Scientist: What surface does this nanobody cover on its target, the polymerase beta nucleotidyltransferase domain-containing protein from Pseudomonadota?

The target sequence is: MKYGLSVQVIDQLRAVFSRYPDIKLVYLFGSRAAGNFRDGSDIDLAVLAPTMTESAFTALWNEVDSLPLVFKVDCIHFEQLENAALKQKILDSGVKFYPA

The starting binder is: EVQLVESGGGLVQPGGSLTLSCAASGFTVSDYPMAWYRQAPGKKRELVAGIIDGGIKLYMDSVKGRFTISRDNAKNSVYLQMNSLRAEDTAVYYCAAKGGDISSFQYWGQGTLVTVSS

In silico complex, binder last:
């Protein structure tokens, strides 16, 4: 297990990301990246994809949401964030999740 | 031993430019996320710009279009070109690296002061 997640969960998420060539990097952030998560903690992912269109990101988000996971997965499009504090938190504490 | 040494700070008028330099030793700058942070008196330290995994360059909105981060692997150095400086850019600027612990920036320089004043 890594970040409190099974290899199967990690592989399912990465398989979705691999279908979107505009994705340059995905950071895991929040409690799982910091190592202070609970069993039911969300999976917080920041998708760095500067050329990805809004419609492509929506398609990505829907694919992730449709995965048969017991966890809530929160994918955000990093370049579309307006919240400076959240951007800083992602960079301060984020770990590379994709590519592997 | 990891060391980060900033230079290039100084006094500049609004609208002016400065280039900050960060010379690194004890590691290769292309191997780890590198960033510039700044701290104004009485405020929390804040991210300014970074070169992160895959060589991706990131800028906070307050400096986007005015500041440019770059890296010179031959000199093992990171730079921050600051143009169109404003009074709110006055701060001590720090170079930082994540090193072996990728959950946070662990290595910091001593900082270089930038003052933007008439």
């Amino acid at each position: 297990m890594k970040y409190g997640l099974s290899v199967q969960v990690i592989d399912q998420l990465r398989a979705v990301f691999s279908r979107y060539p505009d994705i340059k990097l995905v950071y895991l952030f929040g409690s799982r990246a910091a190592g202070n998560f609970r069993d039911g903690s969300d999976i917080d992912l920041a998708v760095l994809a500067p050329t990805m269109t809004e419609s492509a990101f929506t398609a990505l988000w829907n694919e992730v949401d449709s995965l048969p996971l017991v966890f809530k997965v929160d994918c955000i499009h990093f370049e579309q964030l307006e919240n400076a504090a959240l951007k800083q938190k992602i960079l301060d504490s984020g770990v590379k999740f994709y590519p592997a | 031993e990891v060391q980060l040494v900033e230079s290039g700070g100084g006094l500049v008028q609004p609208g002016g430019s400065l280039t900050l330099s960060c010379a690194a030793s004890g590691f290769t700058v292309s191997d780890y996320p590198m960033a510039w942070y700044r701290q104004a008196p009485g405020k929390k330290r804040e991210l300014v710009a970074g070169i992160i995994d895959g060589g991706i360059k990131l800028y906070m909105d307050s400096v986007k279009g005015r500041f440019t981060i770059s890296r010179d692997n031959a000199k093992n150095s990171v730079y921050l070109q600051m143009n169109s400086l404003r009074a709110e850019d006055t701060a001590v600027y720090y170079c930082a690296a994540k090193g072996g612990d990728i959950s946070s920036f662990q290595y910091w320089g001593q900082g270089t002061l930038v003052t933007v004043s008439s």

Colleague: It covers a helix and neighbouring strands, where target Leu25, Tyr27 and Leu91 form a largely nonpolar patch bordered by Lys87, Gln88 and Asp92. Numbering is sequential along each chain, with no antibody scheme. All structures and outcomes here are computed predictions, plausible but untested by experiment.

Scientist: Each trial mutates the best binder so far, the parent. What comes of leucine in place of Ile52, valine in place of Ile56 and glycine in place of Ser104?

Colleague: Predicted affinity rises, and this becomes the parent. In CDR2, Leu52 keeps the packing against target Leu25, Tyr27 and Leu91, while Val56 holds target Leu25 but loses Lys24. In CDR3, Gly104 forms a backbone-to-backbone hydrogen bond with target Asp92, which serine only grazed. Among other shifts, binder Asp101 gains a salt bridge to target Lys2. Glycine's flexibility may let the loop settle closer, though the mutations share the credit.

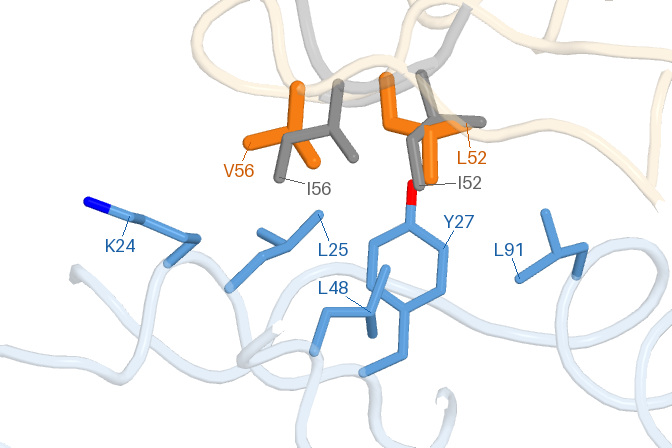
Leucine in place of Ile52 and valine in place of Ile56, with old side chains gray, new ones orange, and target residues including Leu25, Tyr27 and Leu91 blue. The close-ups each come from a single predicted structure, whose polar contacts are dashed; the discussion ignores those that don't recur across predictions.

Scientist: What about tryptophan in place of Leu52?

Colleague: It scores below the parent. Leucine lies against target Leu25, Tyr27 and Leu91, whereas the variant cannot be placed reliably. The indole ring may be too bulky for that space.

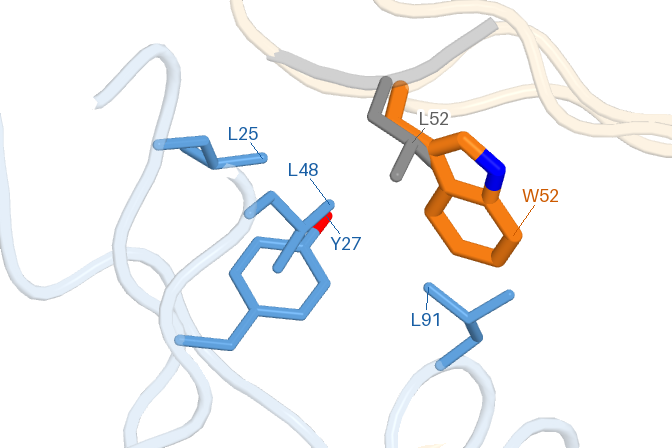
Tryptophan in place of Leu52, beside target Leu25, Tyr27 and Leu91.

Scientist: And asparagine in place of Lys98, in CDR3?

Colleague: Predicted affinity falls sharply. Lysine donates hydrogen bonds to the target backbone at Leu91, Asp92 and Gly94. The variant has no dependable pose, but asparagine, shorter and uncharged, probably cannot reach those carbonyls at the helix end.

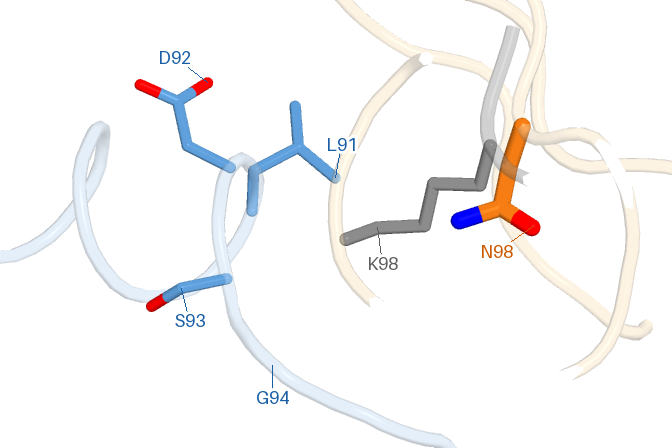
Asparagine in place of Lys98, near target Leu91, Asp92 and Gly94.

Scientist: How does tryptophan in place of Val56 fare with serine in place of Lys98?

Colleague: It scores far below the parent. Val56 rests on target Leu25 and Lys98 bonds to the target backbone, but where their replacements sit is uncertain. Losing lysine could suffice, so tryptophan's own effect is unknown.

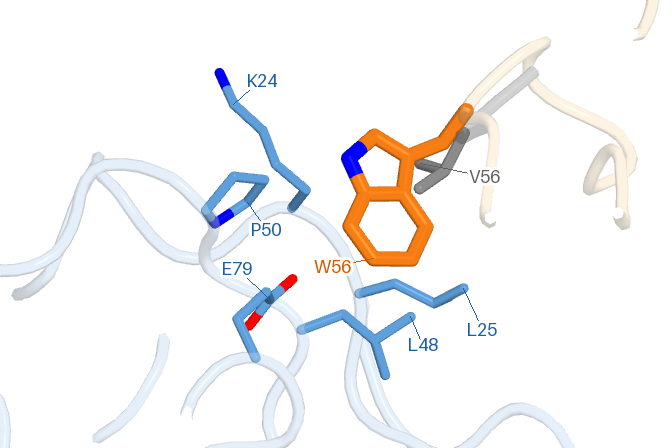
Tryptophan in place of Val56, overlaid on the parent's pose near target Lys24 and Leu25.

Scientist: What does isoleucine in place of Asp53 do?

Colleague: It brings a large fall in predicted affinity. This CDR2 aspartate lies against target Leu25 and Lys96 and hydrogen-bonds to Tyr27. No trustworthy pose emerges with isoleucine, whose inability to accept that bond may be the reason.

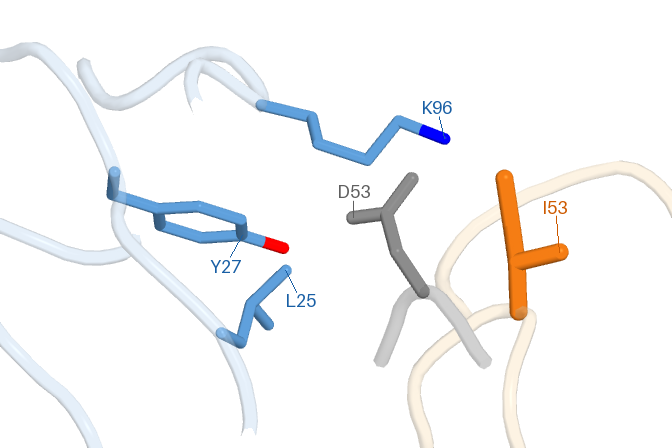
Isoleucine in place of Asp53, overlaid on the parent's pose near target Leu25, Tyr27 and Lys96.

Scientist: Suppose we have aspartate in place of Val56, tryptophan in place of Lys98 and methionine in place of Ser103?

Colleague: That scores far below the parent, and its placement is unresolved. The side chains bonding to the target backbone are gone, including Ser103 at target Ser93, and a charge replaces the valine beside target Leu25. Any of these could contribute.

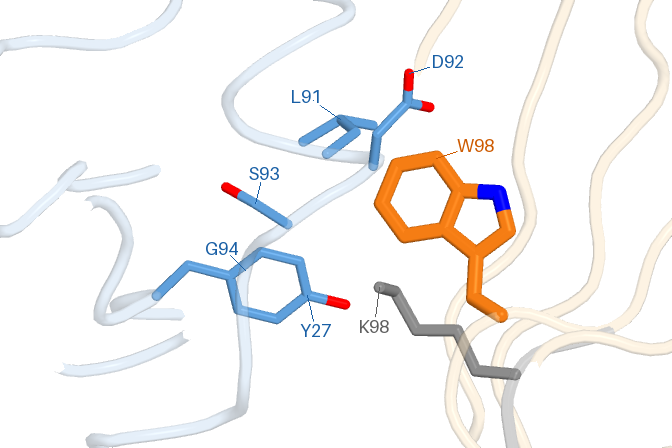
Tryptophan in place of Lys98, overlaid on the parent's pose near target Leu91, Asp92 and Gly94.

Scientist: And lysine in place of Leu52, tryptophan in place of Ile102 and glutamate in place of Ser103?

Colleague: Predicted affinity falls steeply, with no reliable pose to inspect. Ile102 only skims target Val95, so likelier causes are a charge on the nonpolar patch under Leu52 or loss of the serine's bond to target Ser93.

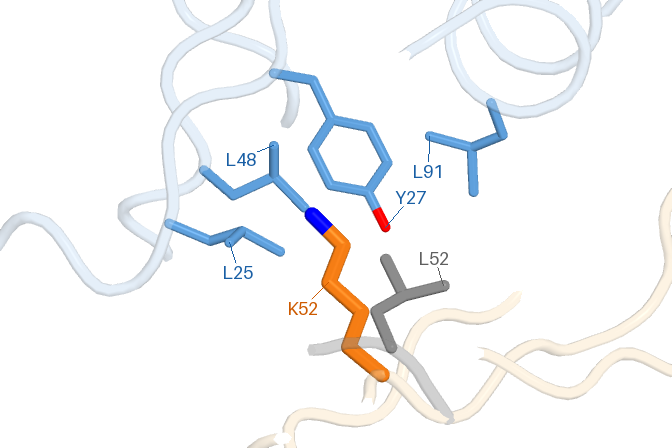
Lysine in place of Leu52, overlaid on the parent's pose near target Leu25, Tyr27 and Leu91.

Scientist: What about tyrosine in place of Asp53 with leucine in place of Lys98?

Colleague: The pair scores far below the parent. Its contacts are uncertain, but it removes the aspartate that bonds to target Tyr27 and the amine that bonds to the target backbone. Either loss could be enough.

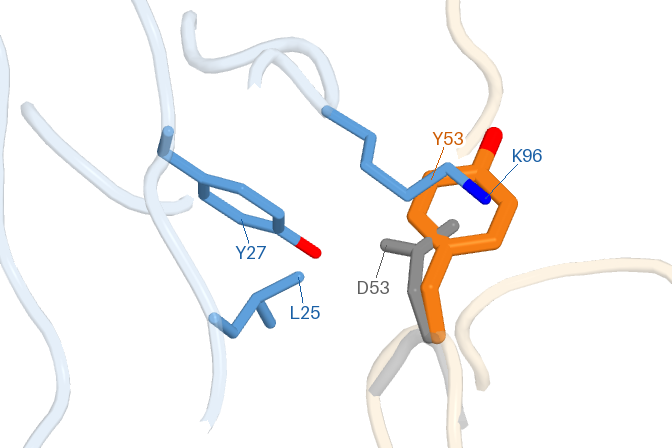
Tyrosine in place of Asp53, overlaid on the parent's pose near target Tyr27 and Lys96.

Scientist: What follows from arginine in place of Pro33, in CDR1, and serine in place of Gly104?

Colleague: Predicted affinity falls. Proline hardly meets target Tyr27, while arginine hydrogen-bonds to it and to the backbone of target Leu91 and Gly94. However, binder Lys98 loses its bonds to target Leu91 and Asp92, and Ser104 lacks glycine's backbone bond. Arginine may compete with lysine, so new contacts need not mean a net gain.

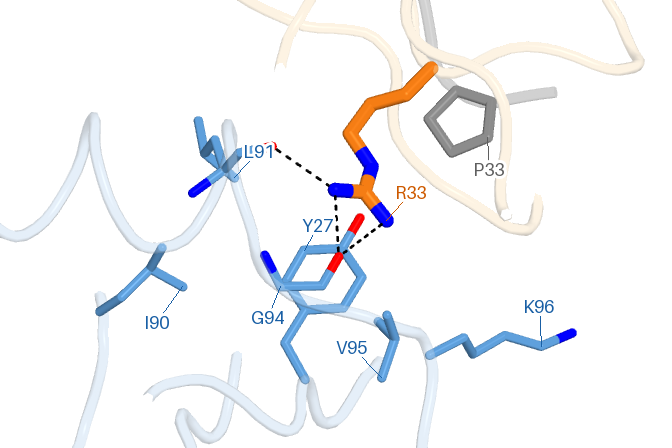
Arginine in place of Pro33, beside target Tyr27, Leu91 and Gly94.

Scientist: And alanine in place of Ser103?

Colleague: It scores about level with the parent, which is retained. Alanine still touches target Ser93 but loses the hydrogen bond, and binder Asp101 loses its salt bridge to target Lys2. Neither interaction seems essential.

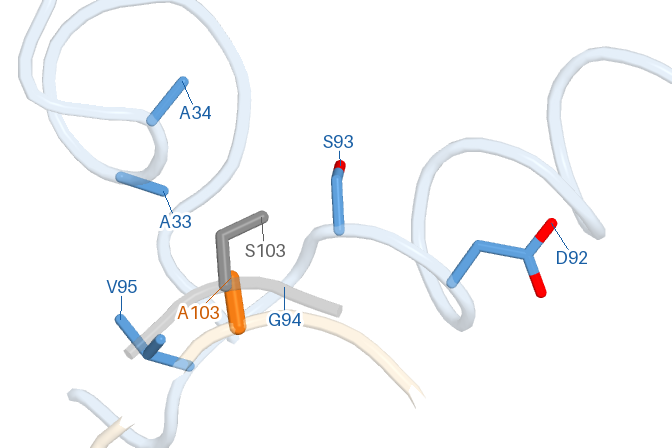
Alanine in place of Ser103, near target Ser93 and Val95.

Scientist: How does leucine in place of Asp53 fare?

Colleague: Predicted affinity falls sharply, and the variant's position on the target is uncertain. Aspartate touches target Leu25 and Lys96 and bonds to Tyr27. Leucine has a similar shape but no carboxylate, which suggests that polar chemistry matters here.

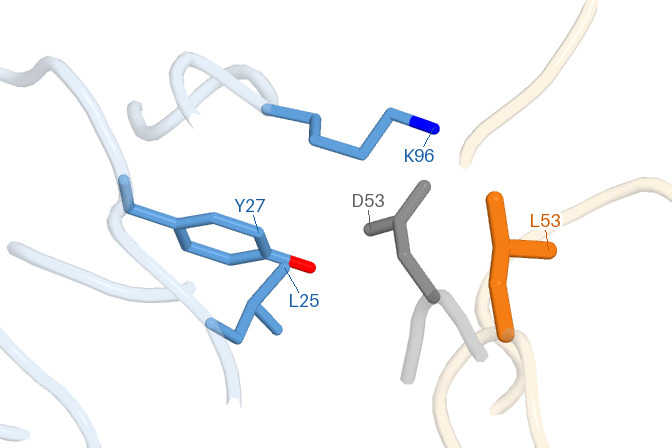
Leucine in place of Asp53, overlaid on the parent's pose near target Leu25, Tyr27 and Lys96.

Scientist: What happens with isoleucine in place of Lys57?

Colleague: Predicted affinity rises, making this the parent. Neither residue at this CDR2 position steadily touches the target, and binder Tyr37 loses its packing against target Gln88, so the contacts do not explain the gain.

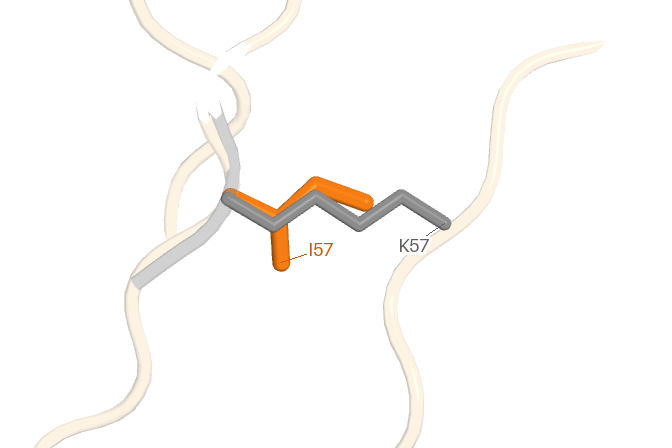
Isoleucine in place of Lys57, with no target residue near enough to draw.

Scientist: How about valine in place of Leu58 and tyrosine in place of Phe105?

Colleague: This scores far above the parent, and both mutations carry forward. Val58 keeps target Leu91 but gives up Phe78. Phe105 rests against target Asp92, whereas tyrosine only brushes it and Leu91. Binder Val56 regains target Lys24, and binder Lys98 loses its bond to target Asp92. These mostly lighter contacts leave the gain unexplained, and neither mutation is tested alone.

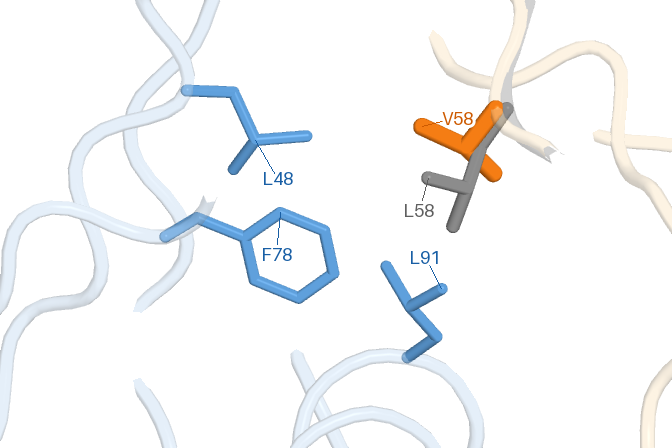
Valine in place of Leu58, near target Leu48, Phe78 and Leu91.

Scientist: Then isoleucine in place of Val58 with leucine in place of Lys98?

Colleague: Predicted affinity falls a long way. In the parent, Val58 touches target Leu91 and Lys98 bonds to the backbone of target Gly94. The variant has no settled pose, but leucine's lack of an amine is the likelier cause.

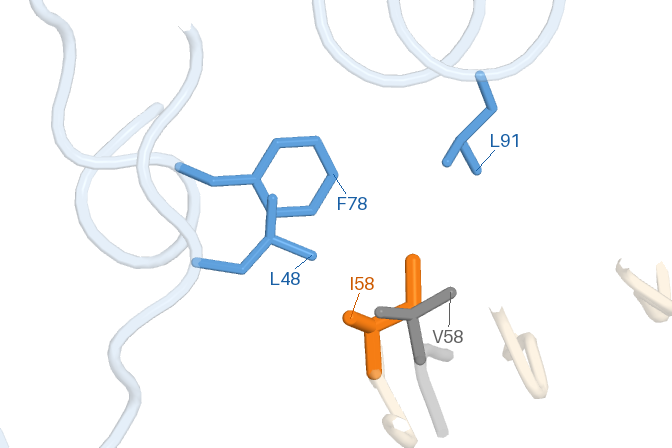
Isoleucine in place of Val58, near target Leu48, Phe78 and Leu91.

Scientist: What of glutamate in place of Asp101 and glutamate in place of Tyr105?

Colleague: Together they score below the parent. Glu101 keeps the charge but loses the salt bridge to target Lys2, merely grazing Val95. Glu105 makes no lasting contact, perhaps because target Asp92 repels it.

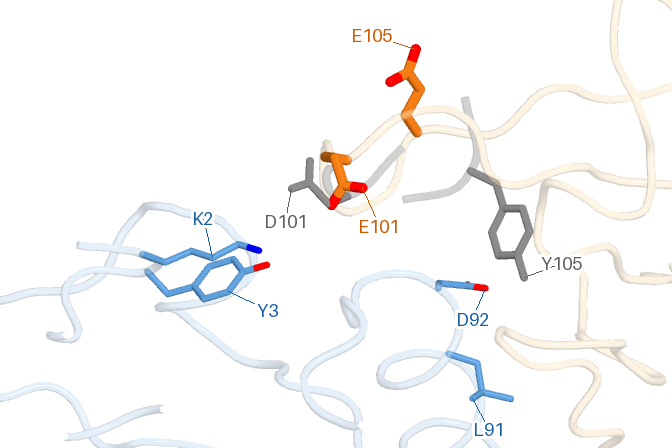
Glutamate in place of both Asp101 and Tyr105, with target Lys2, Leu91 and Asp92.

Scientist: And serine in place of Asp53, leucine in place of Ile102 and leucine in place of Gly104?

Colleague: There is a large fall in predicted affinity. Ser53 keeps target Leu25 but loses Tyr27 and Lys96, and Leu102 has no stable contact. Leu104 trades the backbone bond to target Asp92 for packing against Ser93. Lost hydrogen bonds in both loops probably contribute.

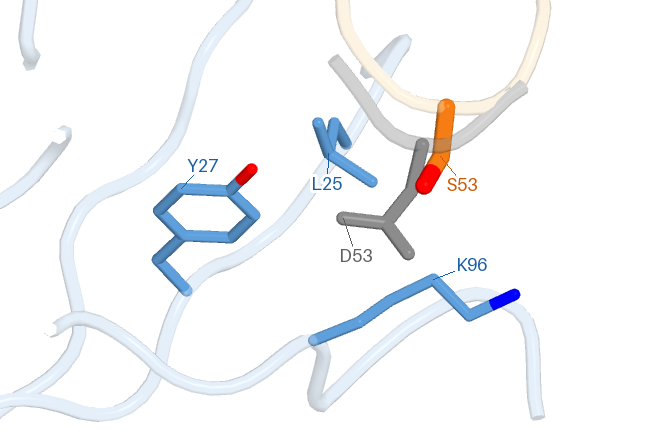
Serine in place of Asp53, beside target Leu25, Tyr27 and Lys96.

Scientist: Where do tryptophan in place of Asp53, glycine in place of Val58 and tryptophan in place of Tyr105 score?

Colleague: Far below the parent, with no credible placement. Glycine has no side chain to lay against target Leu91, and tryptophan cannot mimic aspartate at target Tyr27. Their effects cannot be separated from that of the larger ring at binder position 105.

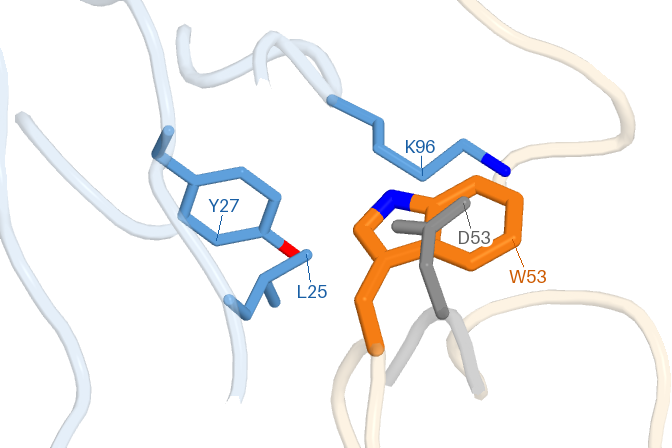
Tryptophan in place of Asp53, beside target Leu25, Tyr27 and Lys96.

Scientist: What about arginine in place of Ser103 and glutamate in place of Gly104?

Colleague: Predicted affinity falls. Arginine leaves target Ser93 to bond with the backbone of target Ala33 and lie against Ala34 and Val95. Glu104 loses the backbone bond to target Asp92 and brings a like charge near it, which may outweigh those gains.

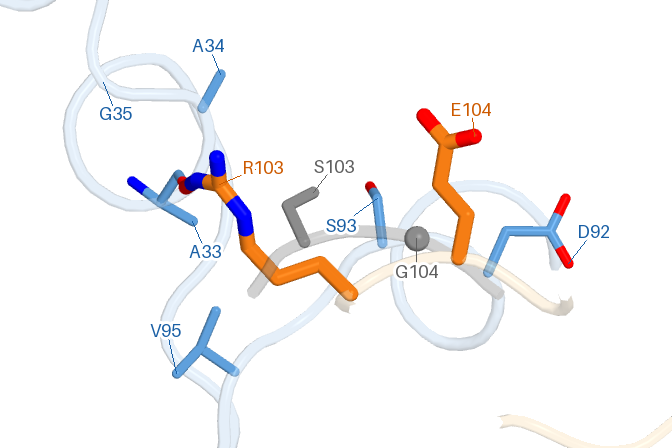
Arginine in place of Ser103 and glutamate in place of Gly104, near target Ala33, Asp92 and Ser93.

Scientist: And isoleucine in place of Val58 with alanine in place of Lys98?

Colleague: That scores far below the parent. Ile58 reaches target Phe78 as well as Leu91, but Ala98 loses the bond to target Gly94, and binder Leu52 slips off target Tyr27. The missing lysine is again the likely cause.

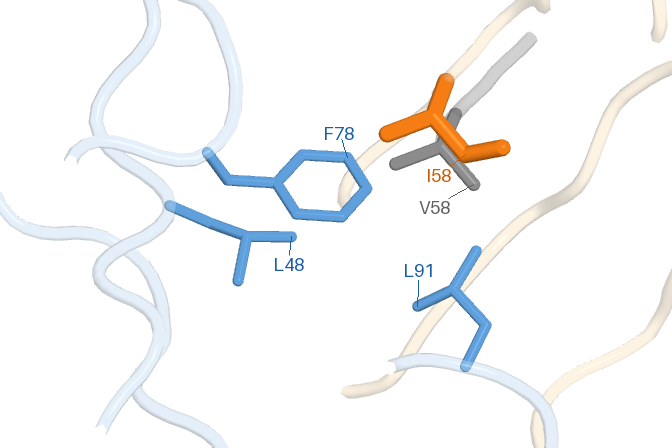
Isoleucine in place of Val58, with target Leu48, Phe78 and Leu91.

Scientist: Which design is best overall?

Colleague: The one carrying Leu52, Val56, Ile57, Val58, Gly104 and Tyr105. It scores far above the start, and its interface is predicted with confidence.

Its sequence is: EVQLVESGGGLVQPGGSLTLSCAASGFTVSDYPMAWYRQAPGKKRELVAGILDGGVIVYMDSVKGRFTISRDNAKNSVYLQMNSLRAEDTAVYYCAAKGGDISGYQYWGQGTLVTVSS

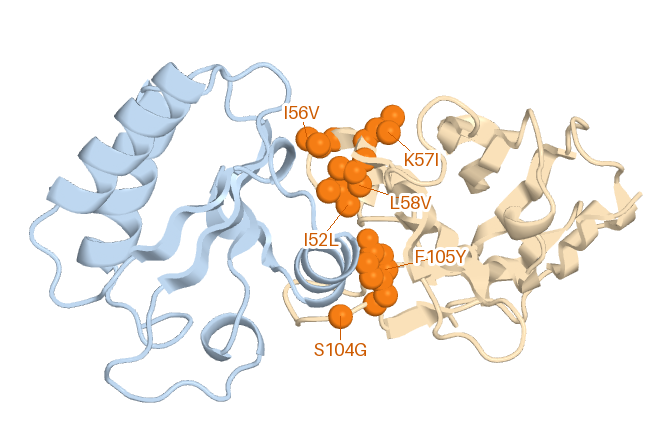
The whole final complex, with the target pale blue, the binder pale orange and side chains that differ from the start as orange spheres.

Scientist: So what does this target want from a binder?

Colleague: The predictions most clearly favor Lys98, a long amine-bearing side chain reaching the target backbone at Gly94, and Asp53, a short hydrogen-bond acceptor for target Tyr27. Every variant replacing either scores far below its parent. The predictions also favor modest aliphatic side chains at binder positions 52, 56 and 58, over target Leu25, Tyr27 and Leu91, and glycine at 104 against target Asp92. Binder Ile57 helps for unclear reasons, and Tyr105 is supported only together with Val58. The binder's framework residues Tyr37, Arg45, Leu47, Met60 and Asp61 line the target helix, though no trial varies them. The predictions argue against tryptophan at binder position 52 and, more tentatively because those mutations come in combinations, against a charge there, arginine at 33, or acids at 104 and 105.